A glutamate projects from a helix of the target, a (2Fe-2S) ferredoxin from Pseudomonadota, beside a loop rich in glycine, alanine and cysteine. An antibody Fv is modelled against this surface. All structures and binding outcomes described here are computed predictions, and none comes from an assay.

Target sequence: MVVETTINPDGTDTMPHITFIDFEGTQRTVDANVGDTLMEAATSNDIPGIDADCGGACACATCHVYIDSNWQDEVGAAEDLETEMLEVAEEVKSNSRLSCQVVVTDSMDGLVVTTPESQY

Starting Fv: VH: DVQLVESGGGLVQPGGSRKLSCAASGFTFSGYYMHWVRQAPEMGLEWVAYISSSGSLKYYGDTVKGRFTISRDNPKNTLFLQMTSLRSEDTAMYYCARYDPRLPTAYLALDYWGQGTSVTVSS VL: NIMLTQSPSSLAVSAGERVTMSCKSTQSLRQEKIIKFLLAWYQQKPGQSPKLLIYWASRRDSGVPDRFTGSGSGTDFTLTINSVQPEDLAVYYCHQLMNPSTFGGGTKLEIK

Folding the sequences together gives this model.
């Protein structure tokens, strides 16, 4: 039936649902805060597979994830120094990003990311 | 112009509590990680804590863990340090400093520091 | 935790002289997955708060004079001032930003 789409939603639209799939295929969905990075959402919800050894400071390639093919346009590509850092990440693919550099937006509700088997 | 202004210091008795503030202006506060760093009289710098841009991640130095709480109010552009169970060794100048976590603009360093606020823990 | 040891703890030189100071970490700051050294240098003049000089071990912050040079890799880092000026009187700190973050003990530079 009719959904109220003309009113700015209160807190519900600021909590995109993001699904992390580990290398074994286990899916874990978290509620993320808009403005956090994917790494921050994962770490604060105890998602495995993201080491983030530099504490989210993004000076290392241990927050590597793969962006689902349906989401690449929305998330965008790595640029500049992130591309350079990805060169030392484990098993880099065309859909690789550093999760500490992907900022969660309200358009990312339903985002799917996969963690690599290992960050090393 | 970037500004970071600390306040809330002063004299406090051992075992007491104190809340420090750091008012930010001249930049997009909510895009930066924020740090507290302290310096005891005639001593070197000691990292105290940092907090991520939204406040979702918080980290503490070993000497303050369990006694200090870092927090932020992004709408008010203000960083806080709640200190409890204060000891004489907590006597120091307390600085706030900013850190840009995003590439490529990140220096990966504390690129701007406030002038500090002094806390003296003495009976 | 990664500890930083700075040496010397203090030194005094004449204006125009070249100064070199050392920062040594207990662990490599270039591990397998770390592309840039998370090592910065700060200058603290008397009565002032610290000011960033060098980031990524070797890059000068905006407005920092060319006489300041950061170098080194792995565990051994150096700050060099090629021709010391009177206004360089300060304590210099190295700082590593791995978690948890730590500072060196400082090197105090005096001008004779």
């Amino acid at each position: 039936m009719v959904v109220e789409t003309t009113i700015n939603p209160d807190g519900t639209d600021t909590m995109p649902h993001i699904t992390f799939i580990d290398f074994e295929g286990t899916q874990r969905t978290v509620d993320a805060n808009v403005g956090d990075t994917l790494m921050e959402a994962a770490t604060s919800n105890d998602i495995p597979g993201i080491d983030a050894d530099c504490g989210g400071a993004c000076a290392c390639a241990t927050c590597h994830v793969y962006i689902d093919s349906n989401w690449q346009d929305e998330v965008g590509a790595a640029e500049d120094l992130e591309t350079e850092m990805l060169e030392v990440a484990e098993e880099v693919k065309s859909n690789s990003r550093l999760s500490c550099q992907v900022v969660v937006t309200d358009s990312m509700d339903g985002l799917v990311v996969t963690t690599p088997e290992s960050q090393y | 112009d970037v500004q970071l202004v600390e306040s809330g210091g002063g004299l406090v008795q051992p075992g007491g509590s104190r809340k420090l503030s750091c008012a930010a202006s001249g930049f997009t506060f909510s895009g930066y990680y924020m740090h507290w760093v302290r310096q005891a009289p005639e001593m070197g710098l000691e990292w105290v804590a940092y907090i991520s841009s939204s406040g979702s991640l918080k980290y503490y130095g070993d000497t303050v863990k369990g006694r200090f709480t870092i927090s932020r109010d992004n709408p008010k552009n203000t960083l806080f340090l709640q200190m409890t169970s204060l000891r004489s060794e907590d006597t120091a100048m307390y600085y706030c400093a900013r850190y840009d976590p995003r590439l490529p603009t990140a220096y990966l360093a504390l690129d701007y520091w406030g002038q500090g606020t002094s806390v003296t823990v003495s009976s | 935790n990664i500890m930083l040891t700075q040496s010397p703890s203090s030194l005094a030189v004449s204006a125009g002289e070249r100064v070199t100071m050392s920062c040594k970490s207990t662990q490599s700051l270039r591990q397998e997955k770390i592309i840039k050294f998370l090592l910065a240098w700060y200058q603290q003049k008397p009565g002032q708060s610290p000011k960033l000089l060098i980031y990524w071990a070797s890059r000068r912050d905006s407005g920092v004079p060319d006489r300041f040079t950061g170098s080194g890799s792995g565990t051994d880092f150096t700050l060099t001032i090629n021709s010391v000026q009177p206004e360089d009187l300060a304590v210099y700190y190295c700082h590593q930003l791995m978690n948890p973050s730590t500072f060196g003990g400082g090197t105090k530079l005096e001008i004779k």

Binder residues are marked HC (heavy chain) or LC (light chain) and numbered sequentially along each chain. At the start, HC Tyr33 hydrogen-bonds to that glutamate, target Glu40, while HC Leu103 lies against target Leu81, Glu82, Met85 and Gln101. Each variant is compared with its parent, the best design so far.

Aspartate in place of HC Ser56, together with proline in place of HC Leu57, is predicted to be severely damaging. In the parent's CDR-H2, the serine hydrogen-bonds to target Asp36 and the leucine covers target Met39, Glu40 and Thr43. The variant cannot be placed reliably on the target. Repulsion between aspartates and distortion of the loop by proline are both plausible causes.

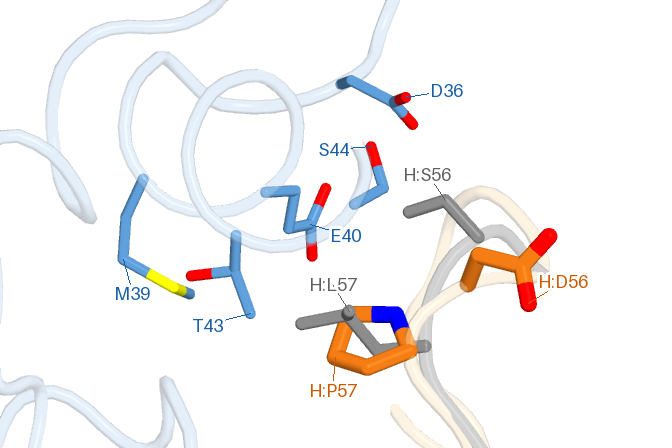
HC Ser56 to aspartate and Leu57 to proline, overlaid on the parent's pose, with old side chains gray, new ones orange, and target Asp36, Met39, Glu40, Thr43 and Ser44 blue. Dashes in these pictures mark polar contacts in a single prediction; a bond that most other predictions lack is treated as absent in the text.

With only glycine in place of HC Leu57, predicted binding is far weaker. Again no dependable binding mode emerges. Glycine has no side chain to lay against the target helix and may also loosen the loop, which suggests that the leucine anchors this edge of the interface.

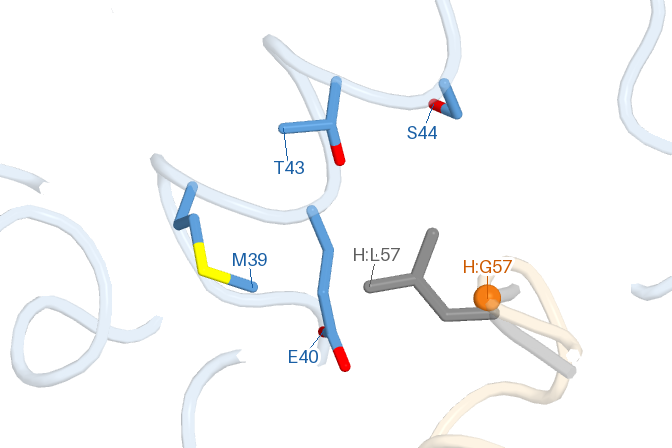
HC Leu57 to glycine, with target Met39, Glu40, Thr43 and Ser44.

Asparagine in place of LC Leu97, in CDR-L3, is expected to help, and this variant becomes the parent. The leucine only grazes target Cys54, and the asparagine only grazes target Ala57, but the Fv shifts. HC Tyr33 now meets target Ala57, LC Arg30 meets target Tyr120, and LC Phe37 meets target Glu84. Meanwhile LC Lys33 gives up its contact with target Tyr120 and its salt bridge to target Glu90. The benefit probably comes from this repositioning.

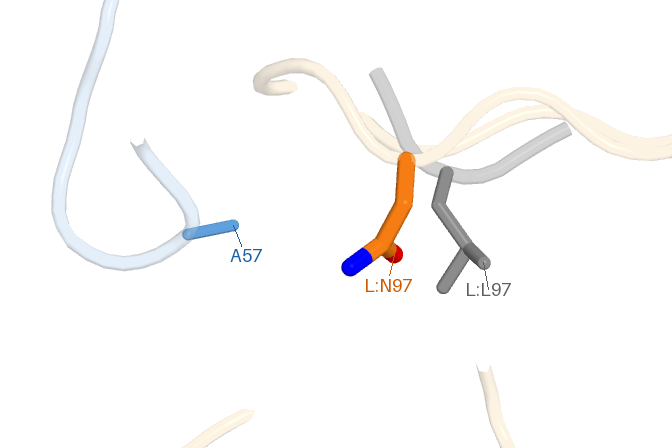
LC Leu97 to asparagine, with target Ala57.

Tryptophan in place of HC Pro101, in CDR-H3, leaves predicted affinity about the same, so the parent stays. Either residue hydrogen-bonds through its backbone to target Gln101. The indole adds contact with target Thr37, but among other rearrangements HC Tyr33 loses its hydrogen bond to target Glu40 while HC Ser56 gains one. Gains and losses appear to cancel.

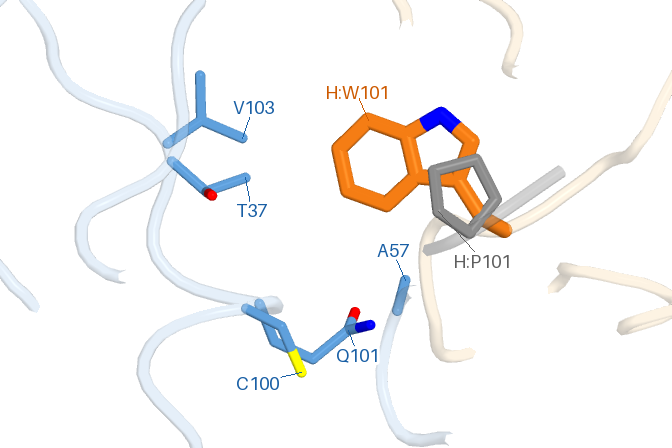
HC Pro101 to tryptophan, with target Thr37, Ala57, Gln101 and Val103.

With leucine in place of HC Arg102, predicted affinity increases, and the replacement is kept. Arginine hydrogen-bonds to the backbone of target Gly35 and touches Val103, whereas leucine forgoes the bond and rests on both target Gln101 and Val103. Elsewhere, HC Tyr50 settles against target Gly55, and LC Asn99 forms a backbone hydrogen bond with target Asp53. A compact nonpolar side chain seems to suit this patch better than a long charged one.

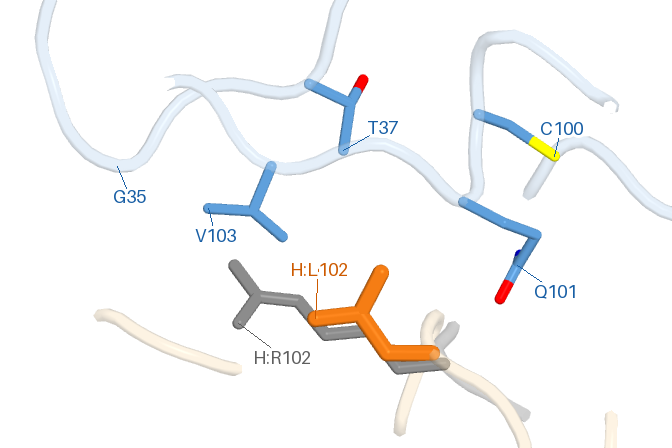
HC Arg102 to leucine, with target Gly35, Gln101 and Val103.

Phenylalanine in place of HC Tyr99 is predicted to be tolerated, without gain, and is not adopted. The CDR-H3 ring keeps its contact with target Ala57 but leaves Gly56, and LC Arg59 acquires a salt bridge to target Glu84. The hydroxyl appears dispensable in this parent.

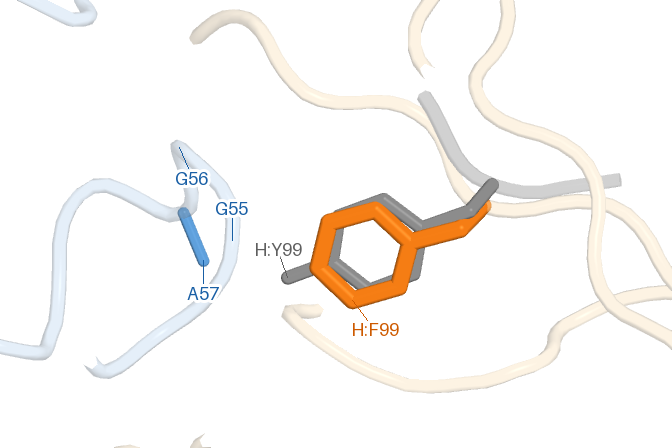
HC Tyr99 to phenylalanine, with target Gly55, Gly56 and Ala57.

A variant with threonine in place of HC Ser52 and leucine in place of HC Ser54 is predicted to bind more tightly and becomes the parent. Threonine presses against target Glu40, which the serine scarcely reaches. Leucine trades a hydrogen bond to target Asp36 for packing across Gly35 and Asp36. Fuller coverage by CDR-H2 is a likely explanation, although neither replacement can be credited alone.

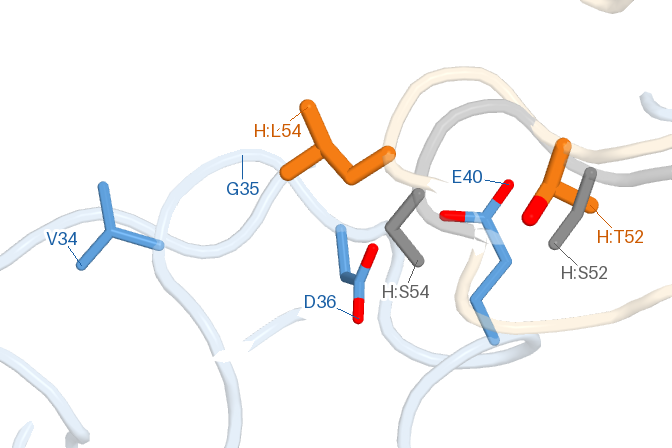
HC Ser52 to threonine and Ser54 to leucine, with target Val34, Gly35, Asp36 and Glu40.

Arginine back in place of HC Leu102 is expected to hurt, so leucine remains. The arginine touches target Val103 but loses the contact with Gln101. The preference for leucine thus holds with the altered CDR-H2 as well.

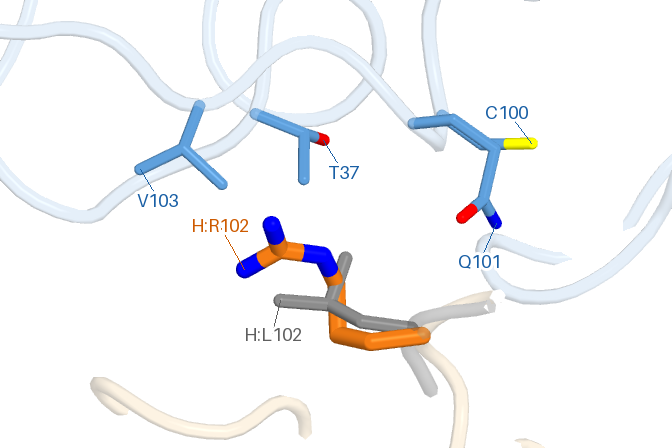
HC Leu102 to arginine, with target Thr37, Cys100, Gln101 and Val103.

With methionine in place of HC Leu57, predicted affinity decreases, and the parent stands. Methionine still reaches target Thr43 and Ser44 but no longer covers Glu40. Hydrophobicity alone seems insufficient, and leucine's branched shape probably fits the helix better.

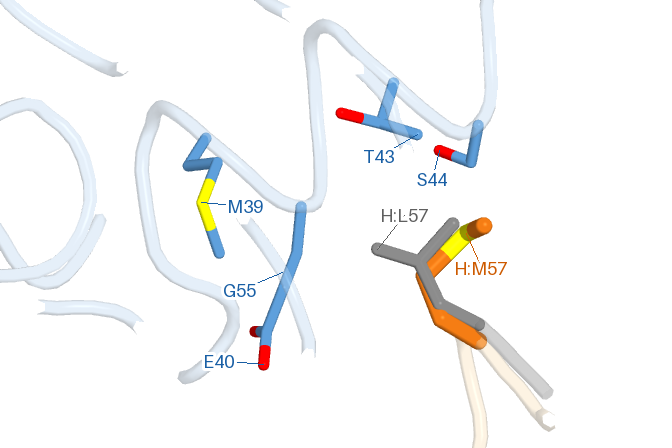
HC Leu57 to methionine, with target Met39, Glu40, Thr43 and Ser44.

Lysine in place of HC Tyr33, combined with histidine in place of HC Tyr59, is predicted to be very damaging and is discarded. In CDR-H1, the tyrosine both hydrogen-bonds to target Glu40 and leans on it, while the lysine turns to the backbone of target Gly55. In CDR-H2, histidine loses the tyrosine's packing on that glycine and finds no stable partner. LC Leu38 also takes over from HC Leu108 at target Ala59. This variant cannot apportion the loss between its replacements.

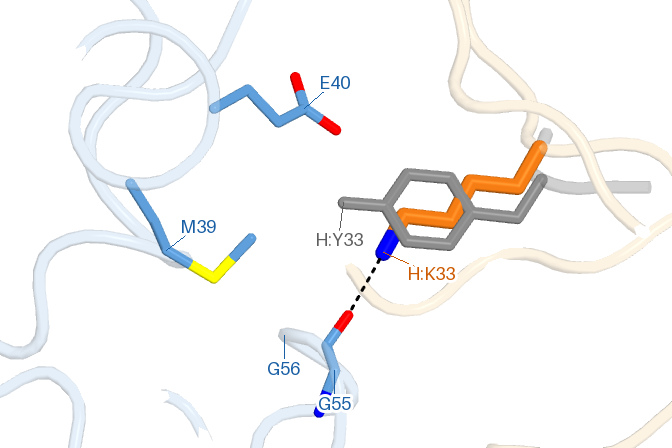
HC Tyr33 to lysine, with target Met39, Glu40, Gly55 and Gly56.

With leucine in place of LC Phe37 and serine in place of LC Asn99, predicted binding is essentially unchanged, and neither is carried forward. The smaller leucine keeps contact with target Met85 but not Glu84. The serine forms a backbone hydrogen bond with target Asp53, which the asparagine only brushes in this parent. The effects may be small or may offset each other.

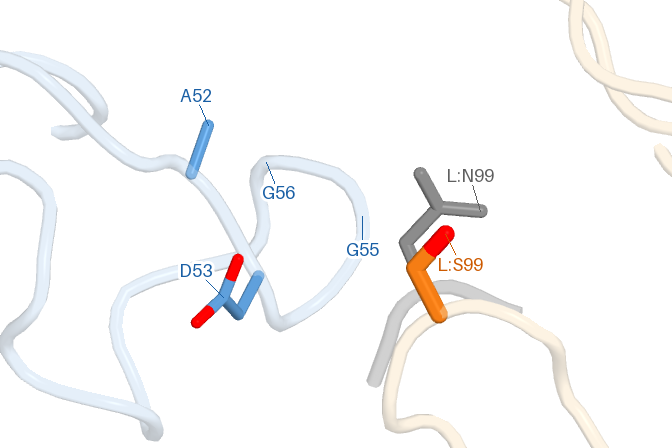
LC Asn99 to serine, with target Ala52, Asp53, Gly55 and Gly56.

Glycine in place of HC Ser53 is predicted to be neutral, and the parent is retained. Both residues make only glancing contact with target Glu40, so there is apparently little to lose at this CDR-H2 position.

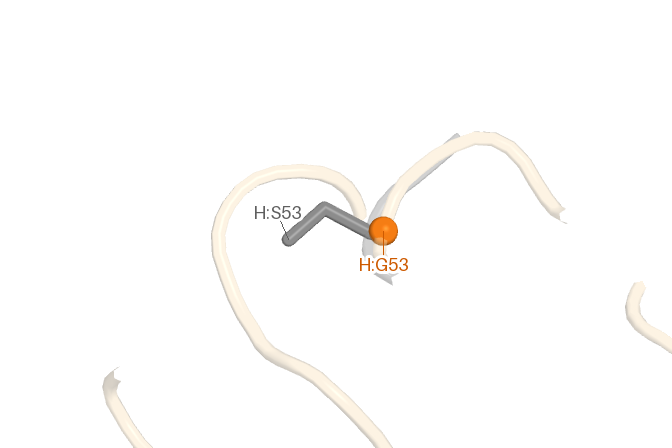
HC Ser53 to glycine, with no target residue near enough to be drawn.

With lysine in place of HC Tyr33 as the sole replacement, the Fv is predicted to bind more weakly, and tyrosine stays. Lysine now forms a salt bridge with target Glu40 and touches Ala57. The charge pair seems not to repay the loss of a ring that supplies both packing and a hydrogen bond. The decline is smaller than with the paired replacement, suggesting that histidine at HC 59 adds to the damage there.

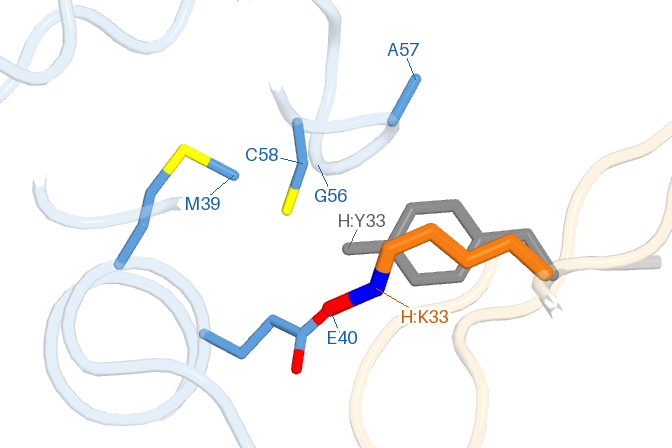
HC Tyr33 to lysine, with target Met39, Glu40, Gly56, Ala57 and Cys58.

Threonine in place of HC Leu54, with glutamate in place of LC Arg30, is expected to hurt and is not kept. Threonine preserves contact with target Gly35 and Asp36 and even hydrogen-bonds to the aspartate. The glutamate, like the arginine, lies against target Tyr120. These contacts do not explain the loss, though added negative charge may be unfavorable near so acidic a target.

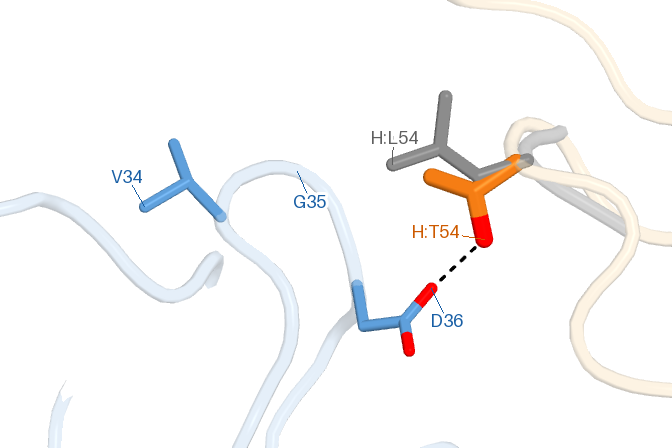
HC Leu54 to threonine, with target Val34, Gly35 and Asp36.

With isoleucine in place of HC Thr52 and glycine in place of HC Tyr99, predicted binding is far weaker, and the parent stands. In the parent, the threonine sits against target Glu40 and the tyrosine lightly touches target Ala57 and Cys58. The variant has no trustworthy placement. Isoleucine might crowd the glutamate, or glycine might leave CDR-H3 unsupported, but the causes cannot be separated.

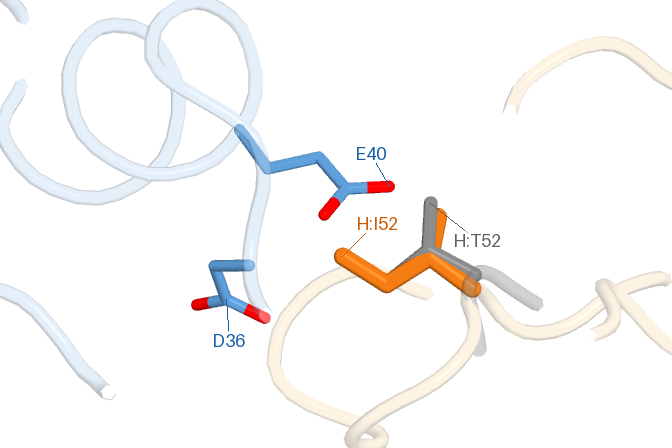
HC Thr52 to isoleucine, with target Asp36 and Glu40.

The best design overall carries HC Thr52, HC Leu54, HC Leu102 and LC Asn97, and its predicted binding is far stronger than that of the starting Fv.

Final Fv: VH: DVQLVESGGGLVQPGGSRKLSCAASGFTFSGYYMHWVRQAPEMGLEWVAYITSLGSLKYYGDTVKGRFTISRDNPKNTLFLQMTSLRSEDTAMYYCARYDPLLPTAYLALDYWGQGTSVTVSS VL: NIMLTQSPSSLAVSAGERVTMSCKSTQSLRQEKIIKFLLAWYQQKPGQSPKLLIYWASRRDSGVPDRFTGSGSGTDFTLTINSVQPEDLAVYYCHQNMNPSTFGGGTKLEIK

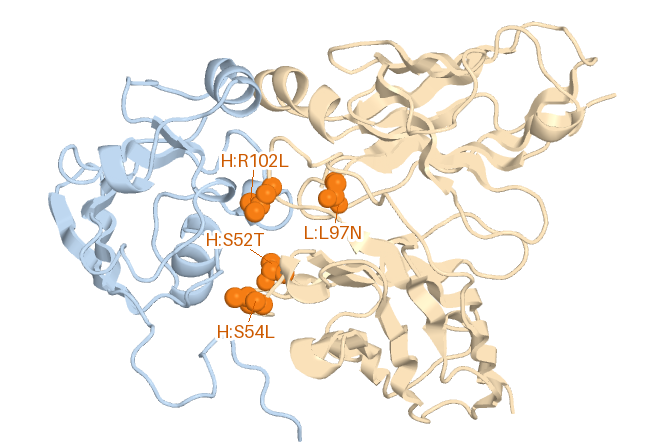
The final complex, with the target pale blue, the binder pale orange, and side chains that differ from the start as orange spheres.

The predictions favor a binder that surrounds target Glu40 with close-fitting, uncharged side chains: tyrosine at HC 33, leucine at HC 57, and threonine at HC 52 paired with leucine at HC 54 over nearby target Gly35 and Asp36. The rings of HC Tyr50 and Tyr59 cover the target's backbone around Gly55. Leucine suits HC 102, against target Gln101 and Val103, while the hydrophobic HC Leu103, LC Ile34, LC Phe37 and LC Trp56 line the target helix from Leu81 to Val88. Asparagine is favored over leucine at LC 97, apparently for its effect on orientation.

HC 53 accepts glycine, HC 99 phenylalanine and HC 101 tryptophan, all without predicted gain. The predictions disfavor removing or reshaping the leucine at HC 57 and, less certainly, adding acidic residues at the interface. They also disfavor exchanging good packing for a positive charge at HC 33 or 102, even on this acidic target.